Nanobody substitutions against a cyanobacterial carrier domain-containing protein

The target was a carrier domain-containing protein from Cyanophyceae, possibly a single domain of it.

Target sequence: MTQLFEDNKSSEQSEQFTALKISTWLVSYMSDLLEIEPDEVDVETTFARFGLDSSAAVILTGDLGTWLGKEIEPTVMYDYPTIAKLAEYVAEES

Starting nanobody sequence: EVQLLESGGGEVQPGGSLRLSCAASGFPIDIAIMSWYRQAPGKQREWVSYIQPGGSTKYAESVKGRFTISRDNAKNTLYLQMSSLRAEDTAVYYCAKLFMGSHSPENEENVRVWGQGTLVTVKP

This is the structural model for those sequences.
Amino acid sequence: MTQLFEDNKSSEQSEQFTALKISTWLVSYMSDLLEIEPDEVDVETTFARFGLDSSAAVILTGDLGTWLGKEIEPTVMYDYPTIAKLAEYVAEES
Amino acid sequence: EVQLLESGGGEVQPGGSLRLSCAASGFPIDIAIMSWYRQAPGKQREWVSYIQPGGSTKYAESVKGRFTISRDNAKNTLYLQMSSLRAEDTAVYYCAKLFMGSHSPENEENVRVWGQGTLVTVKP
């Protein structure tokens, strides 16, 4: 799990999406959505505990996919139910 | 905390150029929709331009071809390069961070964070 700090691995022509950058995106998104400060968004809290419902999950994964340039099934949020876990999963698929 | 700090405003002659800067803190600017707005004396604030996280840009018709929005992600700074300035461009210019789920980036209601503004005066 040391790949979180290596941002040069696949840098040609494509965007570099590290787990850290994806986690930062998710923190900012949740901060905007919940109208709380980014430092109040705990990356280990589940999306369900934040109160994110199914509709919000679809929208979030749609927006995340648009940013990354790939489709992300909303169901991955059940398998990776925290910002930290989802960011690691999405970074590995890049 | 999220903050936006504009600079680069001043007086310029018609036909002149200025570059506005907006230093962002508390978030990386390349993950958000970033915008410029302006407010001329006695008028409503109006949208000028935005840049999407992926780098695509859009401009209000009144500035298209004369203004260029850009960013330097390493410096976490947004820019507005203004050229061929006219008297009607006189305004306070505001940097803005939009709600990341926004579908209507031109709509001021989607702004989450405003800068304090920087005054641009184009002499008659």

All structures and effects on binding were computed from a model's assessment of the interface, and none was measured.

Mutant 1. Glutamine in place of Arg112, in the binder's CDR3 loop (numbered sequentially along the chain), underperformed the starting design in silico. The arginine had only grazed the target's Asp32, yet with glutamine the model could not place the binder reliably. So light a contact did not readily explain the result, and the starting design was kept.

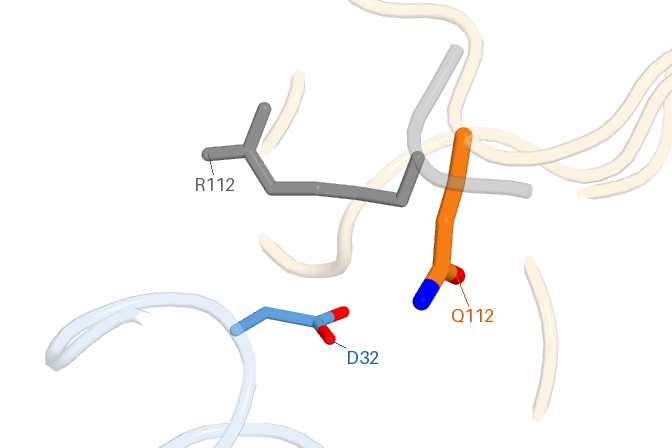
Glutamine (orange) in place of the binder's Arg112 (gray), with the target's Asp32 (blue). Here and below, any dashes link polar atoms that lie close in one sampled model; a bond that most other predictions lack is treated as absent in the text.

Mutant 2. With aspartate in place of Ser104 in CDR3, the binder came out ahead in the prediction. The substitution added a negative charge, but neither side chain made a lasting contact with the target, so the contacts left the gain unexplained. This mutant became the best design so far.

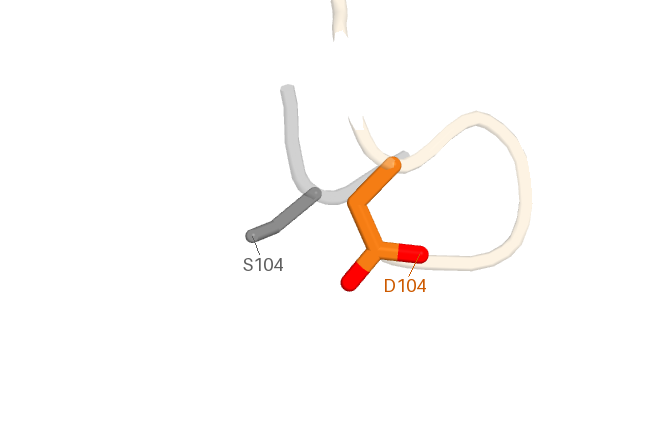
Aspartate in place of the binder's Ser104, with no target residue near enough to draw.

Mutant 3. The calculation favored arginine in place of His103, also in CDR3. Histidine had merely brushed Asp63, on a target helix, whereas arginine formed a salt bridge with it. Histidine is mostly uncharged at neutral pH, so arginine's longer reach and dependable positive charge probably suited the carboxylate better. Arg103 was carried forward alongside Asp104.

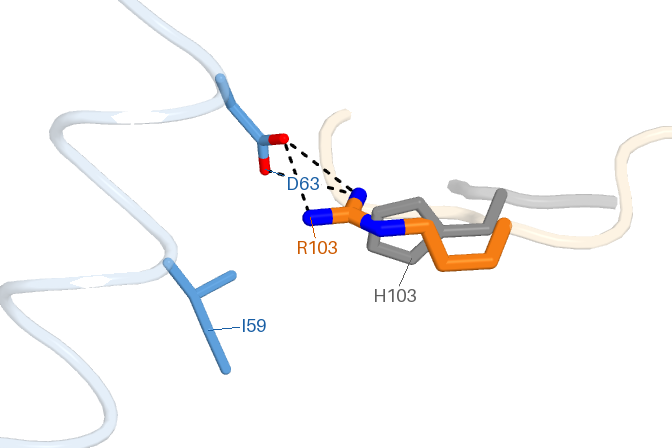
Arginine in place of the binder's His103, with the target's Ile59 and Asp63.

Mutant 4. Serine in place of Gly54, in CDR2, left the prediction about level with the best design so far. Neither residue engaged the target consistently, so the added hydroxyl apparently found no partner across the interface. Glycine was retained.

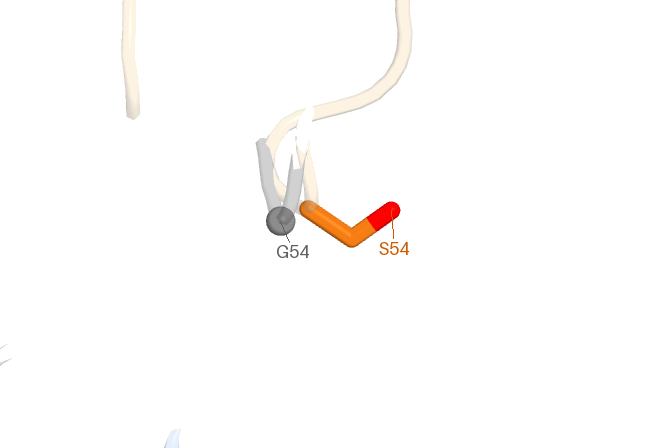
Serine in place of the binder's Gly54, with no target residue close enough to show.

Mutant 5. Histidine in place of Lys97, at the base of CDR3, came out far behind in the prediction. Lysine had formed a salt bridge with the target's Asp32, and the mutant had no dependable docked arrangement. A shorter, largely neutral imidazole was probably a poor substitute for a charged amine at the end of a flexible chain. Lys97 stayed.

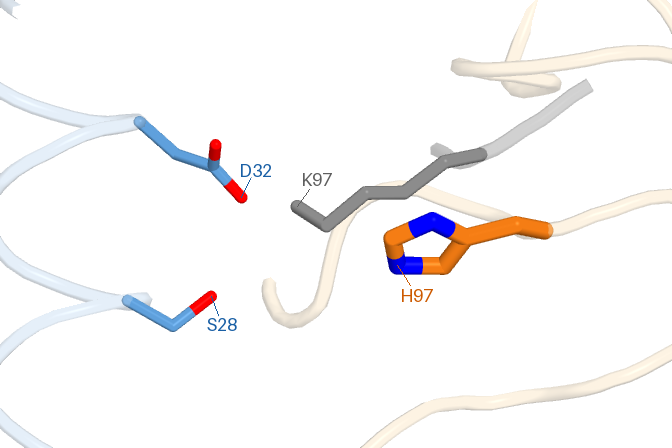
Histidine in place of the binder's Lys97, with the target's Ser28 and Asp32.

Mutant 6. Lysine in place of Arg112 performed about as well in silico as the best design so far. In that design, arginine rested against the target's Asp32 and hydrogen-bonded to its backbone. Lysine also lay against Asp32 and formed a salt bridge with it, while the binder shifted and brought its Met100 against the same residue. However, the binder's Val2, Ile31 and Phe99 lost their respective contacts with the target's Pro38, Thr24 and Leu33. Gains and losses may have cancelled, and the substitution was not adopted.

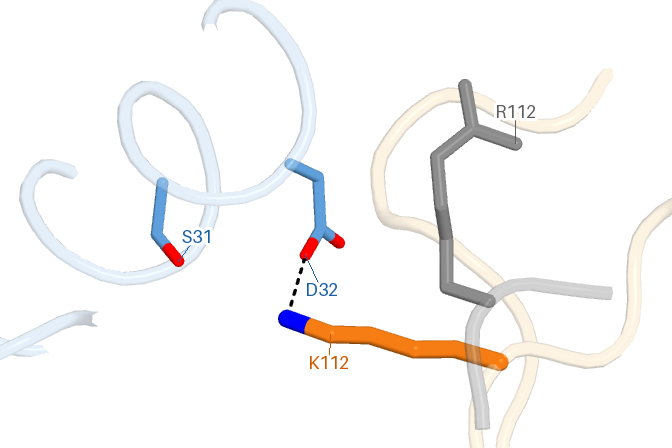
Lysine in place of the binder's Arg112, with the target's Ser31 and Asp32.

Mutant 7. Methionine in place of Lys97 was strongly disfavored by the calculation. It could not make lysine's salt bridge to the target's Asp32, and the model found no convincing placement for the binder. Because methionine resembles lysine in length and flexibility but carries no charge, the comparison suggested that the charge mattered and that filling the space was not enough. Lysine was kept.

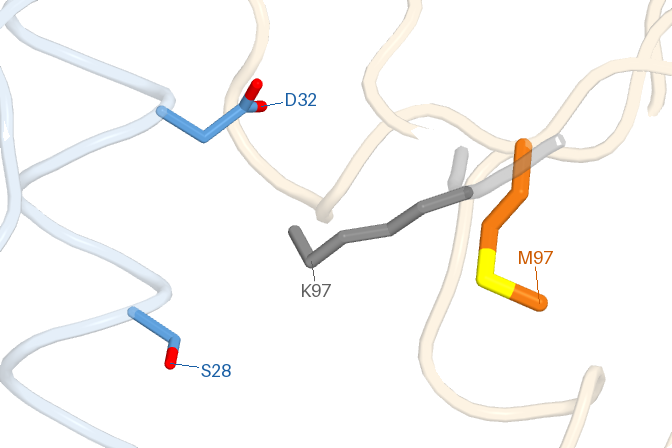
Methionine in place of the binder's Lys97, with the target's Ser28 and Asp32.

Mutant 8. The mutant with asparagine in place of Arg112 underperformed in silico and was set aside. Arginine's packing and backbone hydrogen bond at the target's Asp32 gave way to a glancing touch. Elsewhere, the binder's Met100 gained contact with Asp32, while its Phe99 parted from the target's Leu33. The shorter side chain evidently reached the target less well, although that alone did not establish the cause of the decline.

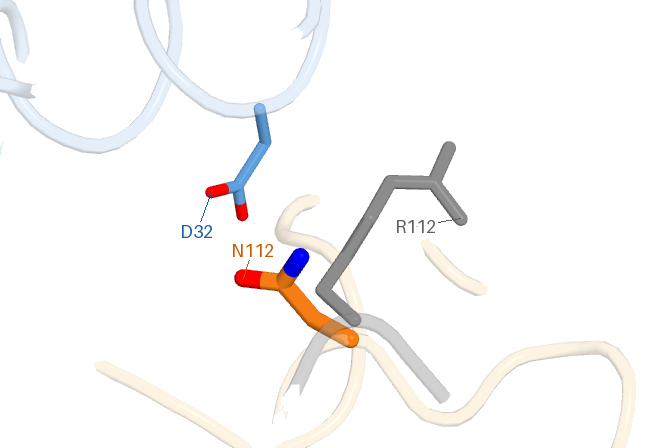
Asparagine in place of the binder's Arg112, with the target's Asp32.

Mutant 9. Serine in place of Arg112 made little difference to the prediction, and arginine remained. Like asparagine, serine only skimmed the target's Asp32, and the binder's Phe99 again lost the target's Leu33. This time the binder's Pro53, in CDR2, gained contact with the target's Trp67, which may have compensated. The contacts did not clearly explain why serine fared better than asparagine, but arginine's hydrogen bond appeared dispensable.

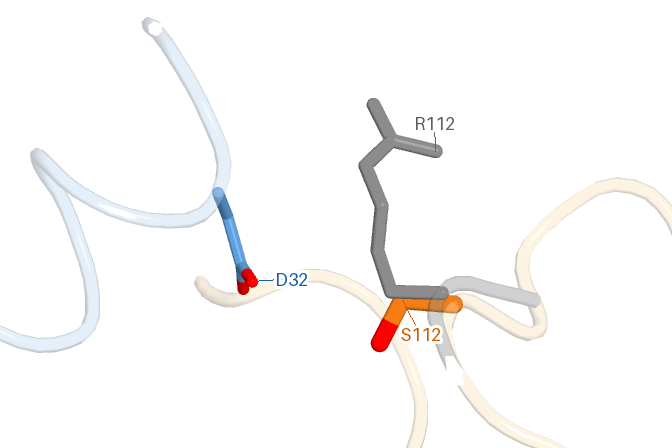
Serine in place of the binder's Arg112, with the target's Asp32.

Mutant 10. With aspartate in place of Arg103, the design came out behind in the prediction. The salt bridge to the target's Asp63 disappeared, and the new side chain held no stable contact. A short, negative residue was an unlikely partner for another carboxylate. Together with the histidine comparison, this pointed to a preference for a long, positive side chain, and Arg103 was retained.

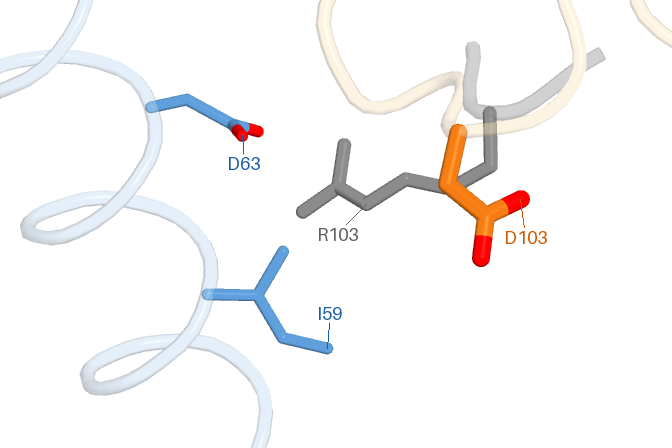
Aspartate in place of the binder's Arg103, with the target's Ile59 and Asp63.

Mutant 11. Tyrosine in place of Arg112 underperformed by a wide margin in silico. Where arginine had lain against the target's Asp32 and bonded to its backbone, the mutant yielded no trustworthy model of the complex. Since serine had been tolerated, loss of charge was an insufficient explanation, and the bulky, rigid ring may have been hard to accommodate. The best design so far was unchanged.

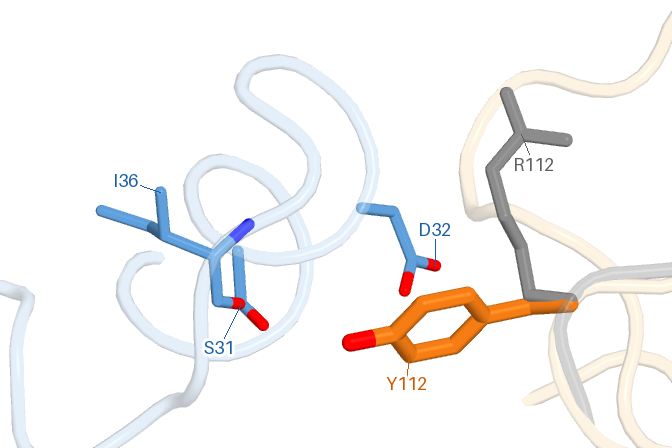
Tyrosine in place of the binder's Arg112, laid onto the earlier design's pose, with the target's Ser31, Asp32 and Ile36.

Mutant 12. The calculation heavily disfavored alanine in place of Ile31, in CDR1. Isoleucine had nestled against Thr24, Trp25 and Trp67 on the target's helices, and with alanine the binder's position became uncertain. A lone methyl group probably could not cover this largely hydrophobic patch as the larger, branched side chain had. Ile31 was kept.

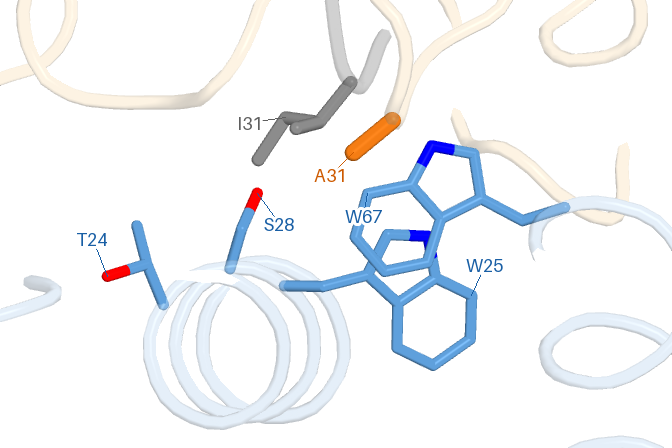
Alanine in place of the binder's Ile31, with the target's Thr24, Trp25, Ser28 and Trp67.

Mutant 13. Glutamine in place of Lys97 fell far behind the best design so far in the prediction and was dropped. Without lysine's salt bridge to the target's Asp32, the model again failed to settle on a docking. Glutamine can donate hydrogen bonds but is neutral. Taken with histidine and methionine, it suggested that neither polarity nor similar size could replace the positive charge.

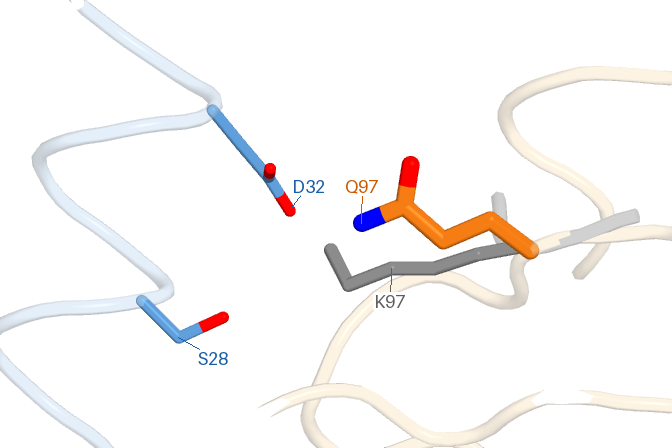
Glutamine in place of the binder's Lys97, with the target's Ser28 and Asp32.

Mutant 14. Proline in place of Met100, in CDR3, greatly underperformed in silico. Methionine had lain across the target's Trp25, Ser28 and Tyr29 while its backbone hydrogen-bonded to Asp32, whereas the mutant could not be docked with any certainty. Proline removes the long hydrophobic side chain, lacks a backbone amide hydrogen and restricts the loop's shape. Any of these could have contributed, and this mutant could not separate them. Methionine stayed.

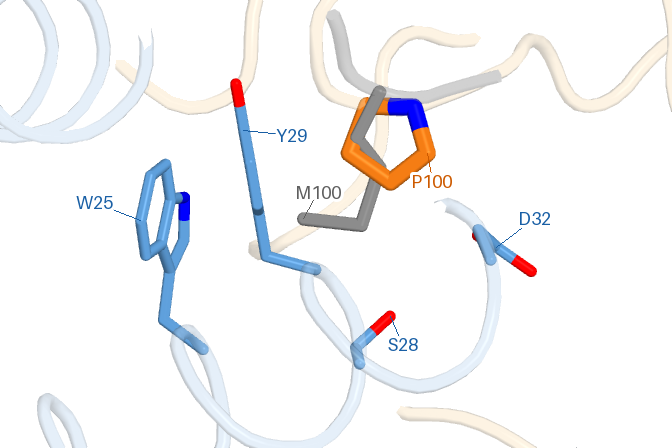
Proline in place of the binder's Met100, with the target's Trp25, Ser28, Tyr29 and Asp32.

Mutant 15. Serine in place of Pro28, in CDR1, came out roughly even in the prediction and was not carried forward. Proline had leaned on the target's Thr24, while serine made no persistent contact. The binder's Ile31 also lost Thr24, and its Asp30 lost a salt bridge to the target's Lys21. Meanwhile, the binder's Met100 and Arg112 gained contact with the target's Asp32 and Glu35, respectively. Closer engagement by CDR3 may have offset the loosening of CDR1.

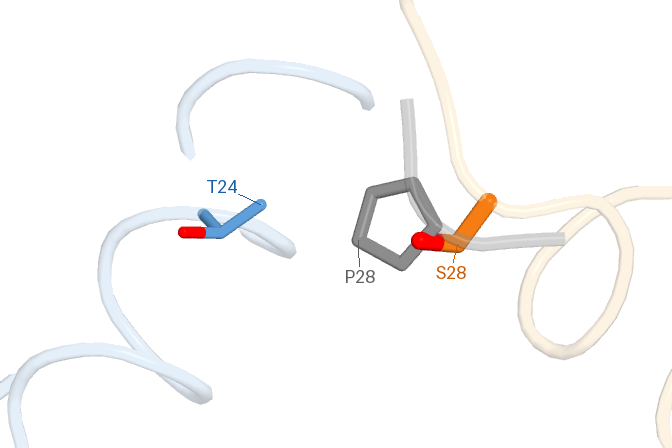
Serine in place of the binder's Pro28, with the target's Thr24.

Mutant 16. Tyrosine in place of Phe99, in CDR3, outperformed the best design so far by a large margin in silico. Phenylalanine had sat against the target's Asp32 and Leu33. Tyrosine sat against Asp32 and Glu35 and hydrogen-bonded to the latter, a loop residue. The binder's Arg112 exchanged its hydrogen bond to the Asp32 backbone for salt bridges with Asp32 and Glu35, and its Met100 gained packing against Asp32. The hydroxyl probably suited this acidic edge by adding a donor while preserving the ring, and the rearranged neighbors may have added to the gain. Tyr99 was carried forward.

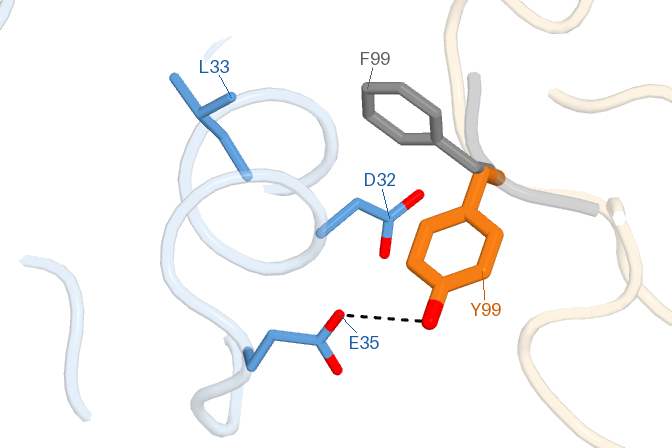
Tyrosine in place of the binder's Phe99, with the target's Asp32, Leu33 and Glu35.

Mutant 17. Proline in place of Gly101, in CDR3, was disfavored by the calculation. Glycine had lightly touched the target's Tyr29 and Asp63, whereas proline pressed against Tyr29 and Leu33. The binder's Arg112 gained a hydrogen bond to the backbone of the target's Ser31, but its salt bridge to Glu35 became simple packing. The binder's Ile31 and Met100 also lost their respective packing against the target's Thr24 and Asp32. Stiffening the loop may have cost more at these other positions than it gained locally, and glycine was retained.

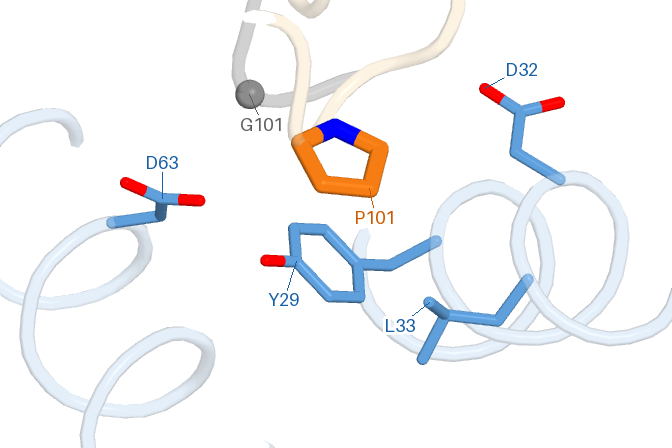
Proline in place of the binder's Gly101, with the target's Tyr29, Asp32, Leu33 and Asp63.

The best design overall was mutant 16, which combined tyrosine in place of Phe99, arginine in place of His103 and aspartate in place of Ser104. It came out far ahead of the starting design in the prediction, and its interface was modelled with confidence.

Final nanobody sequence: EVQLLESGGGEVQPGGSLRLSCAASGFPIDIAIMSWYRQAPGKQREWVSYIQPGGSTKYAESVKGRFTISRDNAKNTLYLQMSSLRAEDTAVYYCAKLYMGSRDPENEENVRVWGQGTLVTVKP

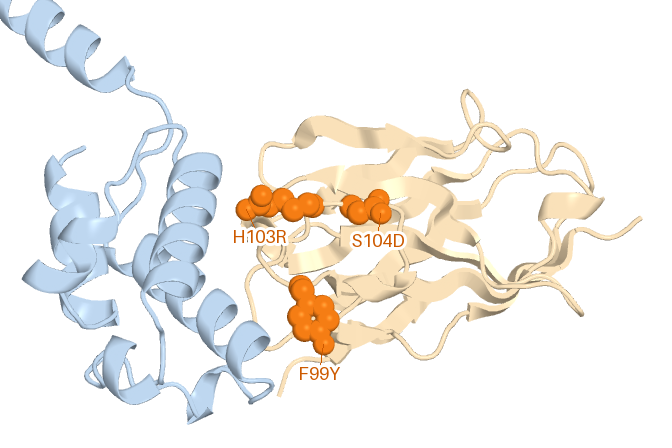
The whole final complex, with the target in pale blue, the binder in pale orange and the side chains that differ from the start as orange spheres.

Against this target, the predictions favored a binder that met the acidic residues with positive charges and hydrogen-bond donors. That meant lysine at binder position 97 for the target's Asp32, arginine at 103 for its Asp63, and tyrosine at 99 for its Glu35. They also favored sizeable hydrophobic side chains on the helical surface around the target's Trp25, supplied by the binder's Ile31 and Met100, with the Met100 backbone free to bond to Asp32. Aspartate was preferred to serine at binder position 104, for no reason evident in the contacts.

The binder's Arg112 bridged the target's Asp32 and Glu35 in the final model, although lysine and serine had done about as well before Tyr99 was introduced. Serine at binder position 28 or 54 made little difference. The calculations argued against neutral residues at binder position 97, an acidic residue at 103, trimming 31 to alanine, proline at 100 or 101, and glutamine, asparagine or especially tyrosine at 112.